Mutating a nanobody against a YchJ-like domain

The target is the YchJ-like middle NTF2-like domain-containing protein from Alteromonas.

Target sequence: MLCFCCSNKPYSECCEPKHTGATIAESAQALMRSRFSAYCLSNWAYILKTYAKKQRASLSEQALEESASGTKWLALSVFPPSAKAQQSSVTTEQVEFKAYYAVNHKPYLMHETSDFVMEDNEWRYTTGIMHSDSGLLKTGRNDPCFCGSGKKFKQCCLKRI

Starting nanobody, numbered sequentially along the chain: QVQLQESGGGLVQPGGSLRLSCAASGRDFSRYLMSWFRQAPGKEREFVATALRSEGKAFYADSVQGRFTVSRDNAKNTVYLQMNSLKPEDTAVYYCAIHELLLGISEYDYWGQGTQVTVSS

Modelled complex:
């Protein structure tokens, strides 16, 4: 099956090795993709262990599961570094992405620039800043689907909502 | 406009008890996580407890497990923290926080102004 992170690679060749522990994420972007796939699979142990230590202290698998309850993850688009991004360093990196999801049969956009830090030689997620275009999507039935499939919304993600 | 108001803080002797309340207004928070944090002088703010959306479910920091109980009343948009067997190290300003935790966001959206708890003999 294709990977949930929308990389267009098989899951077994993309995020699965990170989830099983066979490999570690090679970059903040790879970690972001692997975390999105983990949300799709309800792999809360992976989500929790990939948070930085400070943020992990206030989280649990149960809290993550409850927060995600009723959410269907539709698509992910990960951007190259933006012109507004500050200079990356060896131990810090930002990733800008758009995540598309559904709640109560309505589609939403989460547009975030996320901060990642290097801890114990592994990338970890800390927090992010939500962009102002986030929120309820008003995609028309005949509009191109936001997932990038090339299909109309009514023939693609609308069916999954 | 969202507002959070903590109350119930005060001075108590070691071994004593206090109950904190946080009243939220401005919207229905029944689907949100409602949490308590604390900050002692010169220290970073630290997690204490979360009342989960599921009735009766909660998550606690190790340092307070078994001594503190968090609960919520969704009809009143209020979260409570019952603090028992209080110790001097529990002395801090206690903050209420509310968050809809989703992918990529771990920061709490709304914070109260805090209430002081002092545990001393």
């Amino acid at each position: 099956m294709l990977c949930f992170c929308c990389s267009n690679k098989p899951y077994s060749e993309c995020c699965e090795p990170k989830h099983t522990g066979a490999t570690i994420a090679e970059s903040a972007q790879a970690l972001m993709r692997s975390r999105f796939s983990a949300y799709c699979l309800s792999n809360w142990a992976y989500i929790l262990k990939t948070y930085a230590k400070k943020q992990r202290a206030s989280l649990s698998e149960q809290a993550l599961e409850e927060s995600a309850s009723g959410t269907k993850w539709l698509a992910l688009s990960v951007f190259p570094p933006s012109a507004k991004a500050q200079q990356s360093s060896v131990t810090t990196e930002q990733v800008e992405f758009k995540a598309y999801y559904a709640v109560n049969h309505k589609p939403y956009l989460m547009h975030e620039t996320s901060d990642f830090v290097m801890e114990d030689n592994e990338w970890r997620y800390t927090t992010g800043i939500m962009h102002s275009d986030s929120g309820l999507l008003k995609t028309g039935r005949n509009d191109p689907c936001f997932c990038g499939s090339g299909k109309k919304f009514k023939q693609c993600c609308l069916k999954r909502i | 406009q969202v507002q959070l108001q903590e109350s119930g803080g005060g001075l108590v002797q070691p071994g004593g008890s206090l109950r904190l309340s946080c009243a939220a207004s401005g919207r229905d928070f029944s689907r949100y996580l409602m949490s308590w944090f604390r900050q002692a002088p010169g220290k970073e703010r630290e997690f204490v407890a979360t009342a989960l959306r599921s009735e009766g479910k909660a998550f606690y920091a190790d340092s307070v497990q078994g001594r503190f109980t968090v609960s919520r009343d969704n009809a009143k948009n209020t979260v409570y923290l019952q603090m028992n067997s209080l110790k001097p190290e529990d002395t801090a300003v206690y903050y209420c926080a509310i968050h809809e935790l989703l992918l990529g966001i771990s920061e709490y959206d709304y914070w109260g102004q805090g209430t002081q708890v002092t545990v001393s003999s």

All structures and binding outcomes here are computed predictions, not laboratory measurements.

I need a binder at least as good as the starting design, our first reference. Does the p.Ser54Asp variant clear that bar? Prediction: no, it falls short. Ser54, in the binder's CDR2, hydrogen-bonds through both backbone and side chain to Glu66 on a target helix. With aspartate, the complex cannot be modelled reliably. Placing a negative charge beside the glutamate probably trades a hydrogen bond for repulsion.

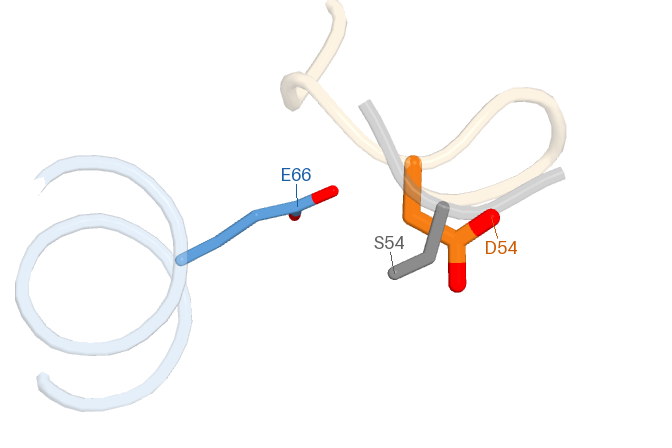
The p.Ser54Asp site beside target Glu66, with the old side chain gray, the new one orange and target residues blue. Each close-up shows one of several predicted models, with close polar atoms joined by dashes; the text counts only contacts that most of the models share.

What verdict would you give p.Leu103Ala for binding the target? Prediction: unfavourable; binding goes down. The binder's Leu103, in CDR3, nestles against target Phe36, Tyr39, Trp73 and Met110. The alanine variant has no dependable placement, plausibly because a methyl group leaves this hydrophobic pocket underfilled.

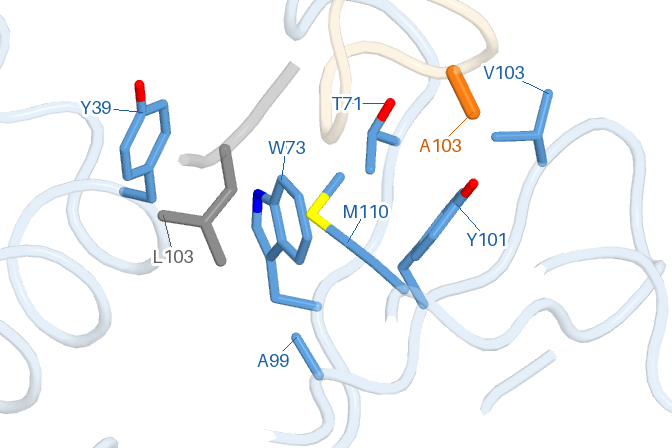
The p.Leu103Ala variant laid onto the reference pose, near target Tyr39, Trp73 and Met110.

Does p.Tyr32His compromise recognition of the target? Prediction: no, recognition is about the same. Neither residue at this CDR1 position keeps a steady contact with the target, which may explain the tolerance. The backbone hydrogen bond from binder Leu101 to target Ser67 drops out at little apparent cost. The starting design remains the reference.

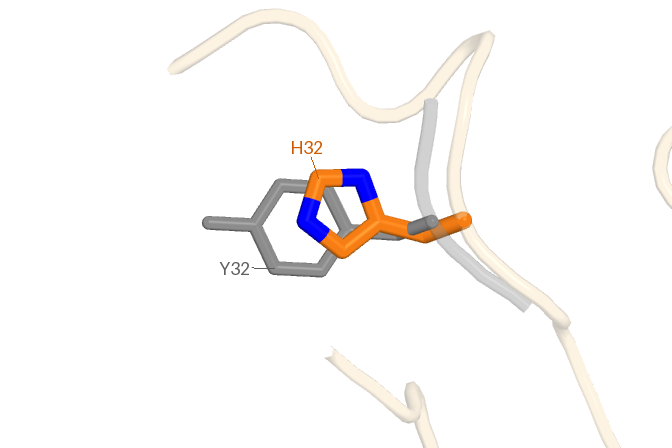
The p.Tyr32His site, with no target residue near enough to draw.

Is p.Leu103Val + p.Ile105Asp at least as good as the reference? Prediction: no, it falls far short. Valine shortens the binder's pocket-filling Leu103, while aspartate replaces an Ile105 that lies against target Met110 and Met130 and bonds through its backbone to Tyr125. No trustworthy pose emerges. Either lost bulk or a charge among the methionines could be responsible.

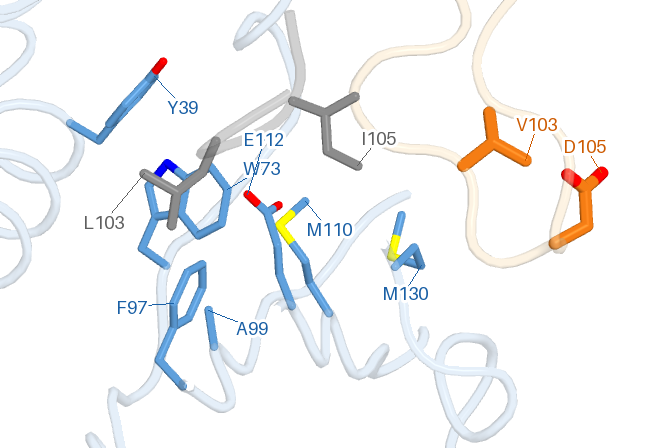
The p.Leu103Val + p.Ile105Asp variant laid onto the reference pose, near target Tyr39, Trp73, Met110 and Met130.

How would you judge p.Gly104Gln + p.Ser106Leu for binding? Prediction: favourable; binding goes up. The binder's Gly104 offers only a backbone hydrogen bond to target Tyr125. Glutamine keeps it, adds one to Tyr51, leans on Tyr39 and Tyr125, and hydrogen-bonds to Arg35 and Glu112. Its amide both donates and accepts, which suits these oppositely charged neighbours.

Meanwhile, binder Ser106 only grazes target Tyr125, whereas leucine rests on Gln55 and Leu59. Binder Arg53 also gains a salt bridge to target Glu66. Either mutation may contribute, and both enter the new reference.

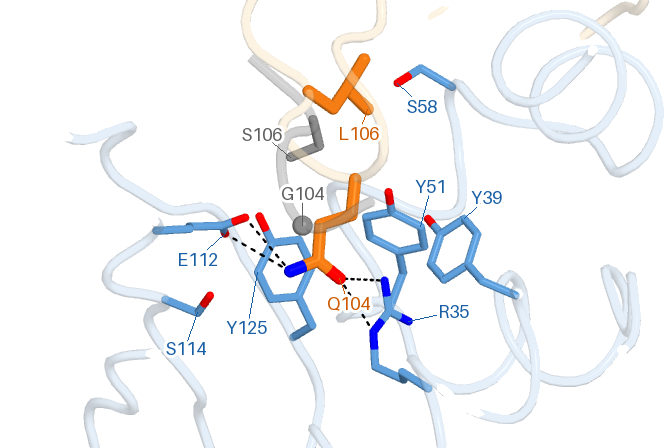
The p.Gly104Gln + p.Ser106Leu sites with target Arg35, Tyr39, Tyr51, Glu112 and Tyr125.

Does p.Arg53Asn + p.Leu103Ser weaken recognition? Prediction: yes, severely. In the reference, binder Arg53 holds target Glu66 through hydrogen bonds, packing and a salt bridge, while Leu103 sits against target Trp73, Tyr101 and Met110. The variant cannot be placed with confidence. Asparagine lacks arginine's charge and reach, and serine is small and polar for that pocket, so both are plausible culprits.

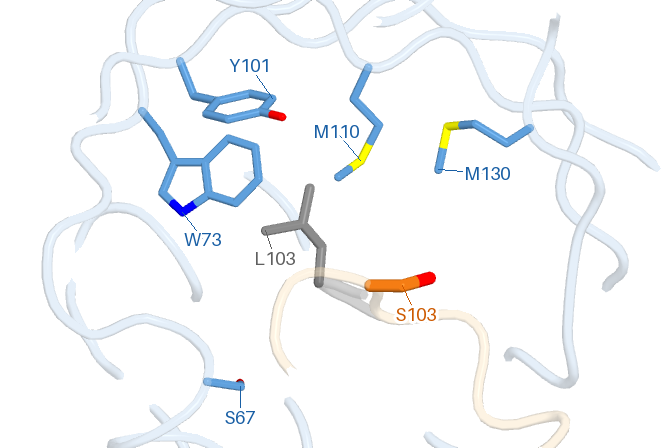
The p.Leu103Ser site with target Trp73, Tyr101 and Met110.

Does p.Leu106Asn meet the standard set by the reference? Prediction: no, it falls short. The binder's leucine covers target Gln55 and Leu59, but asparagine merely brushes Glu112, Gly128 and Met130. Binder Gln104 also loses its packing against target Tyr39. This single mutation suggests that a hydrophobic side chain at 106 matters in its own right.

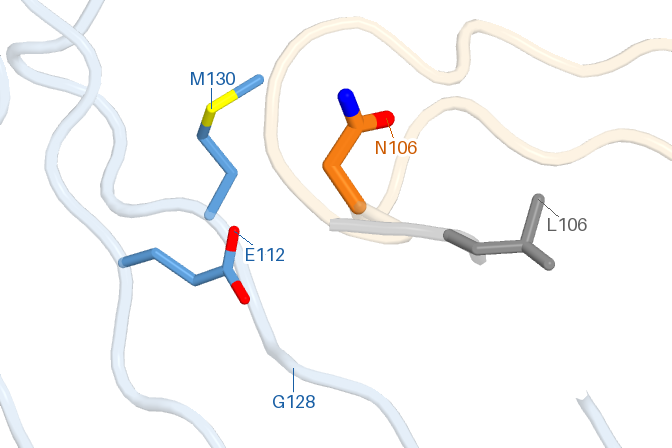
The p.Leu106Asn site, with the old binder laid onto the new pose, near target Glu112, Gly128 and Met130.

What is your verdict on p.Leu101Arg + p.Leu102Ile? Prediction: favourable; binding rises. Binder Leu101 contacts target Leu59, Leu64 and Ser67, while Leu102 scarcely reaches Met110. Afterwards, Ile102 takes over the packing on Leu59 and Ser67 and the backbone hydrogen bond to Ser67. Arg101 extends to a target loop, hydrogen-bonding to Thr71 and the Ser69 backbone, and lies against target Val103.

The pair seems to cover the old patch while reaching a new one, although binder Arg53 loses its salt bridge to target Glu66. Both mutations are carried forward.

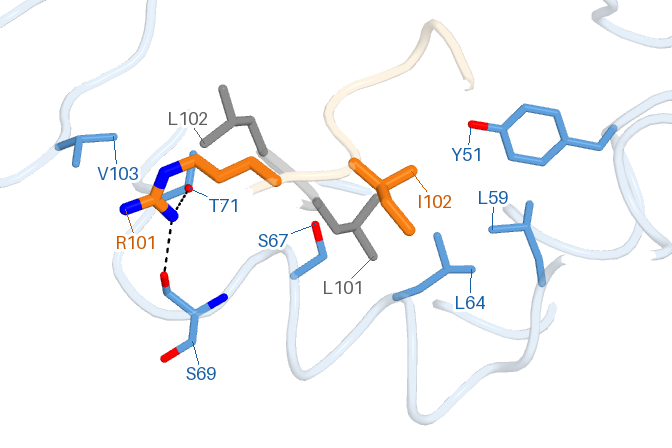
The p.Leu101Arg + p.Leu102Ile sites, with the old binder laid onto the new pose, near target Leu59, Ser67, Ser69, Thr71 and Val103.

Is recognition compromised by p.Ile102Met + p.Gln104Arg? Prediction: yes, badly. Methionine keeps the backbone bond to target Ser67 but loses isoleucine's packing on Leu59 and Ser67. Arginine gives up glutamine's hydrogen bonds to target Arg35, Tyr51 and Ser114, instead forming a salt bridge with Glu112 and touching Met110, Met130 and the Gly128 backbone.

The pose shifts, and binder Arg101 lets go of target Thr71. A long cation may fit poorly near target Arg35, though the methionine could share the blame.

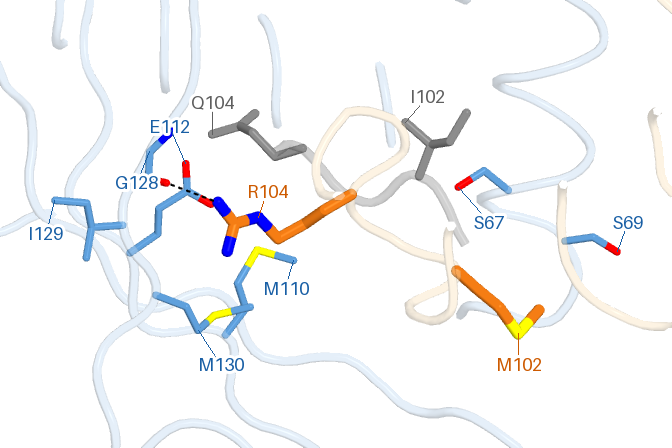
The p.Ile102Met + p.Gln104Arg sites with target Ser67, Met110, Glu112, Gly128 and Met130.

Can p.Arg101Leu match or beat the reference? Prediction: no, it binds less well. The restored leucine returns to target Leu59, Leu64 and Ser67, giving up arginine's bonds to Ser69 and Thr71. Binder Ile102 then loses its hold on target Leu59 and its bond to Ser67. Leucine appears to compete for the same patch, whereas arginine leaves it to Ile102 and finds polar partners of its own.

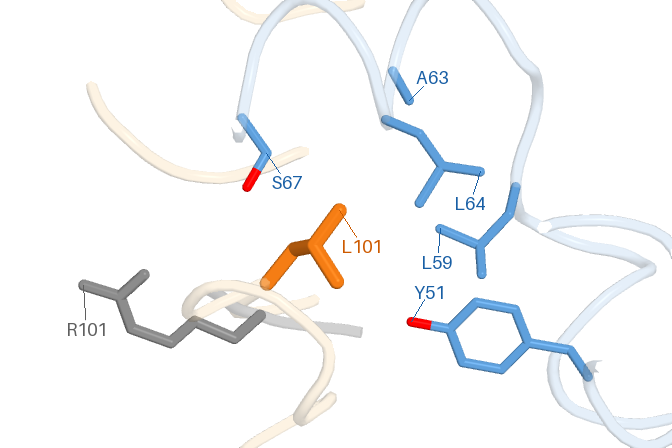
The p.Arg101Leu site, with the old binder laid onto the new pose, near target Leu59, Leu64 and Ser67.

How would you rate p.His99Leu for binding the target? Prediction: favourable; binding goes up. Neither side chain at this CDR3 position touches the target consistently. Nearby, binder Ile102 gains packing on target Ala63, and Gln104 gains Met110 while losing hydrogen bonds to Glu112 and Ser114. These contacts do not clearly explain the gain, which may come from an indirect effect on loop shape. Leu99 joins the reference.

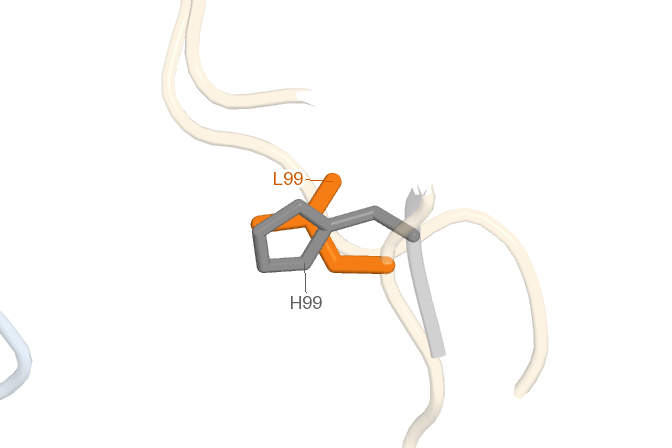
The p.His99Leu site, with no target residue within drawing distance.

Does p.Lys57His + p.Phe59Trp impair recognition? Prediction: yes, recognition suffers. In CDR2, histidine keeps lysine's contact with target Gln62 and adds a hydrogen bond to it. The binder's Phe59 lies across target Ser58, Leu59 and Ser60; tryptophan loses Ser58 but bonds to the Leu59 backbone. The contacts leave the decline unexplained, and show that extra hydrogen bonds need not improve a prediction.

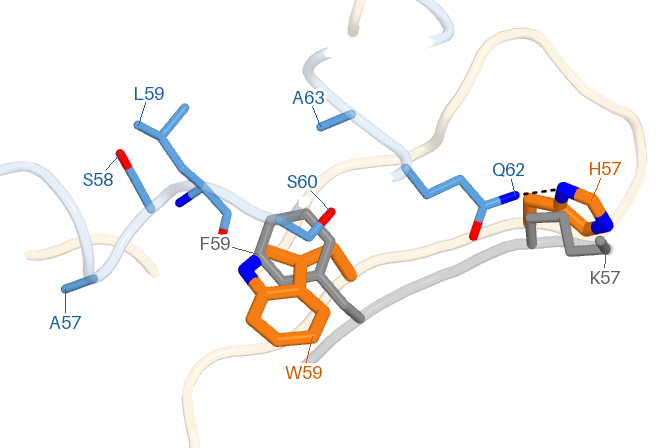
The p.Lys57His + p.Phe59Trp sites with target Ser58, Leu59, Ser60 and Gln62.

I still need a binder that equals or betters the reference. Does p.Leu52Asn + p.Gln104Arg qualify? Prediction: no, it misses by a wide margin. Binder Leu52 rests on target Gln62 and Ala63, and Gln104 hydrogen-bonds to target Arg35 and Tyr51. No reliable complex is found for the variant. Asparagine removes a nonpolar surface, and arginine may again be repelled by Arg35, but their effects cannot be separated.

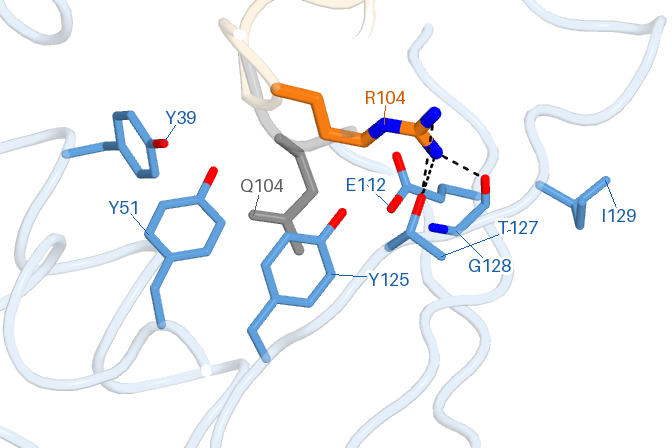
The p.Gln104Arg site with target Tyr39, Tyr51, Glu112 and Tyr125.

What verdict does p.Ser54Arg + p.Tyr108His deserve? Prediction: neutral; binding is roughly flat. Arginine keeps the backbone bond to target Glu66 and replaces serine's side-chain hydrogen bond with a salt bridge. Histidine, in CDR3, loses only tyrosine's faint touch on target Ser58. Elsewhere, small packing gains accompany the loss of binder Arg101's bond to target Thr71. Glu66 seems to accept a positive neighbour more readily than a negative one, but the reference is unchanged.

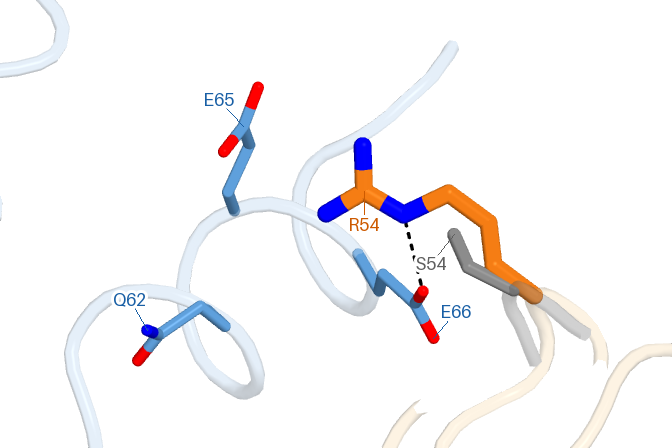
The p.Ser54Arg site with target Gln62, Glu65 and Glu66.

Does p.Ile105Leu + p.Leu106Ser harm recognition? Prediction: yes, recognition is weaker. Binder Ile105 lies on the target's strands at Glu112, Gly128, Ile129 and Met130, with a backbone bond to Tyr125. In a shifted pose, Leu105 instead meets target Leu59, Leu64 and Ser67 and bonds to Tyr51. Ser106 leaves the Gln55 and Leu59 patch for Tyr125 and Thr127, and binder Arg101 loses target Thr71. The rearranged loop is probably a poorer fit, whichever mutation drives it.

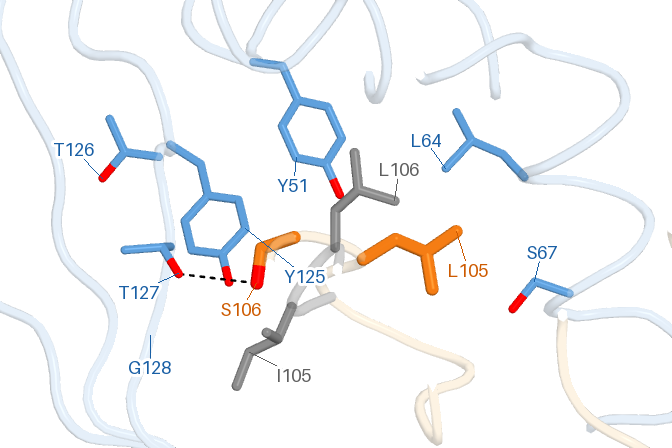
The p.Ile105Leu + p.Leu106Ser sites with target Tyr51, Leu64, Ser67, Tyr125 and Thr127.

Does p.Phe59Trp + p.Ile105Thr reach the level of the reference? Prediction: no, it falls below it. Tryptophan again exchanges packing on target Ser58 for a bond to the Leu59 backbone. Threonine preserves the backbone bond to target Tyr125, but of isoleucine's packing partners it retains only Gly128. Thinner hydrophobic coverage of the strands is a plausible cost, though the tryptophan may also count against it.

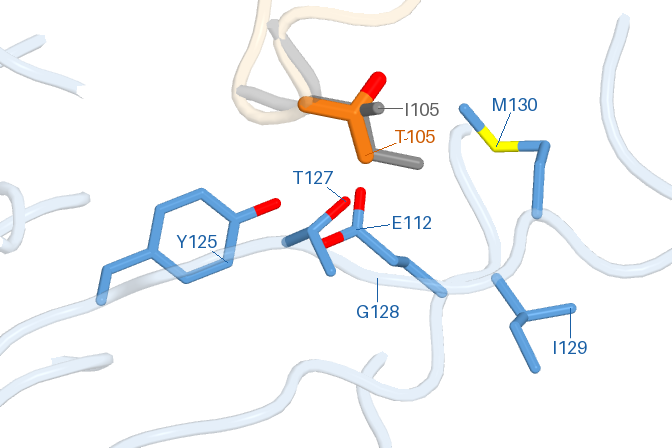
The p.Ile105Thr site with target Glu112, Tyr125, Gly128, Ile129 and Met130.

How would you call p.Ile105Pro + p.Leu106Ser for binding? Prediction: unfavourable; binding drops. Proline, which has no backbone NH and restricts loop shape, leaves the target's strands to touch Leu64 and bond to Tyr51. Ser106 moves from target Gln55 and Leu59 to Tyr125 and Thr127, and binder Arg101 again loses target Thr71. The shift resembles the previous one with Ser106, suggesting that losing Leu106 helps unsettle the loop.

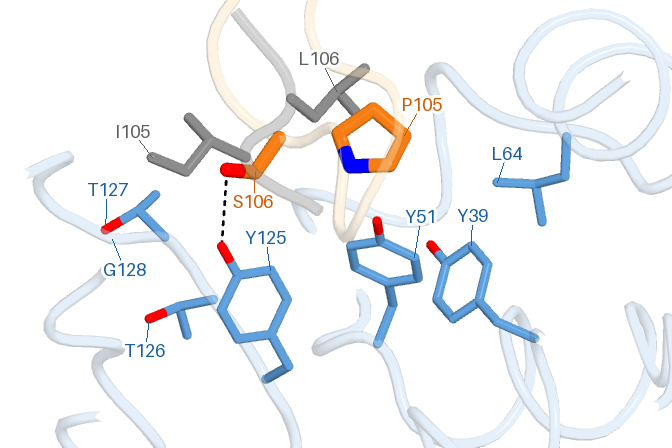
The p.Ile105Pro + p.Leu106Ser sites with target Tyr51, Leu64, Tyr125 and Thr127.

The best design overall carries p.His99Leu + p.Leu101Arg + p.Leu102Ile + p.Gly104Gln + p.Ser106Leu, all in CDR3. It is predicted to bind far better than the starting nanobody, with a confidently modelled interface.

Final sequence: QVQLQESGGGLVQPGGSLRLSCAASGRDFSRYLMSWFRQAPGKEREFVATALRSEGKAFYADSVQGRFTVSRDNAKNTVYLQMNSLKPEDTAVYYCAILERILQILEYDYWGQGTQVTVSS

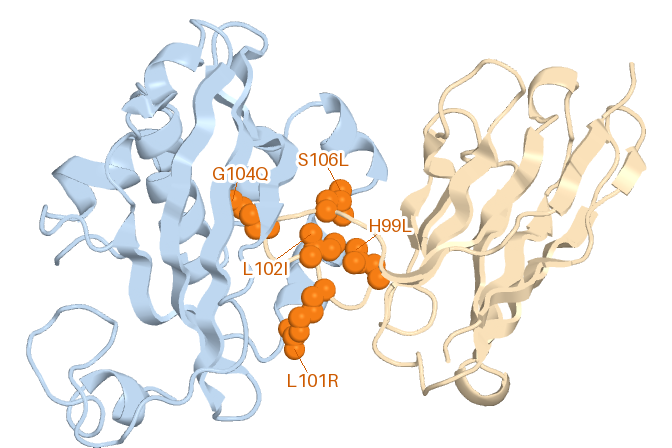
The final complex, with the target pale blue, the binder pale orange and the side chains that differ from the start as orange spheres.

For this target, the predictions favor a largely hydrophobic CDR3 with well-placed polar residues. Binder Leu103 fills the pocket at target Trp73, Tyr101 and Met110, Ile105 covers the strand around Met130, and Ile102 and Leu106 both contact target Leu59. Binder position 104 suits a neutral amide near target Arg35 and Glu112, while 101 suits an arginine reaching Thr71. Leucine is preferred to histidine at 99, despite making no steady contact.

Outside CDR3, the favored design keeps binder Arg53 and Ser54 on target Glu66, Leu52 on Gln62 and Ala63, and Phe59 on the surface from Ser58 to Ser60. Framework Glu44 adds a salt bridge to target Lys54.

The predictions argue most directly against aspartate at binder position 54, shrinking Leu103, making 106 polar and returning 101 to leucine. Arginine at 104, tryptophan at 59 and replacements for Ile105 also look unpromising, though each appears only alongside another mutation.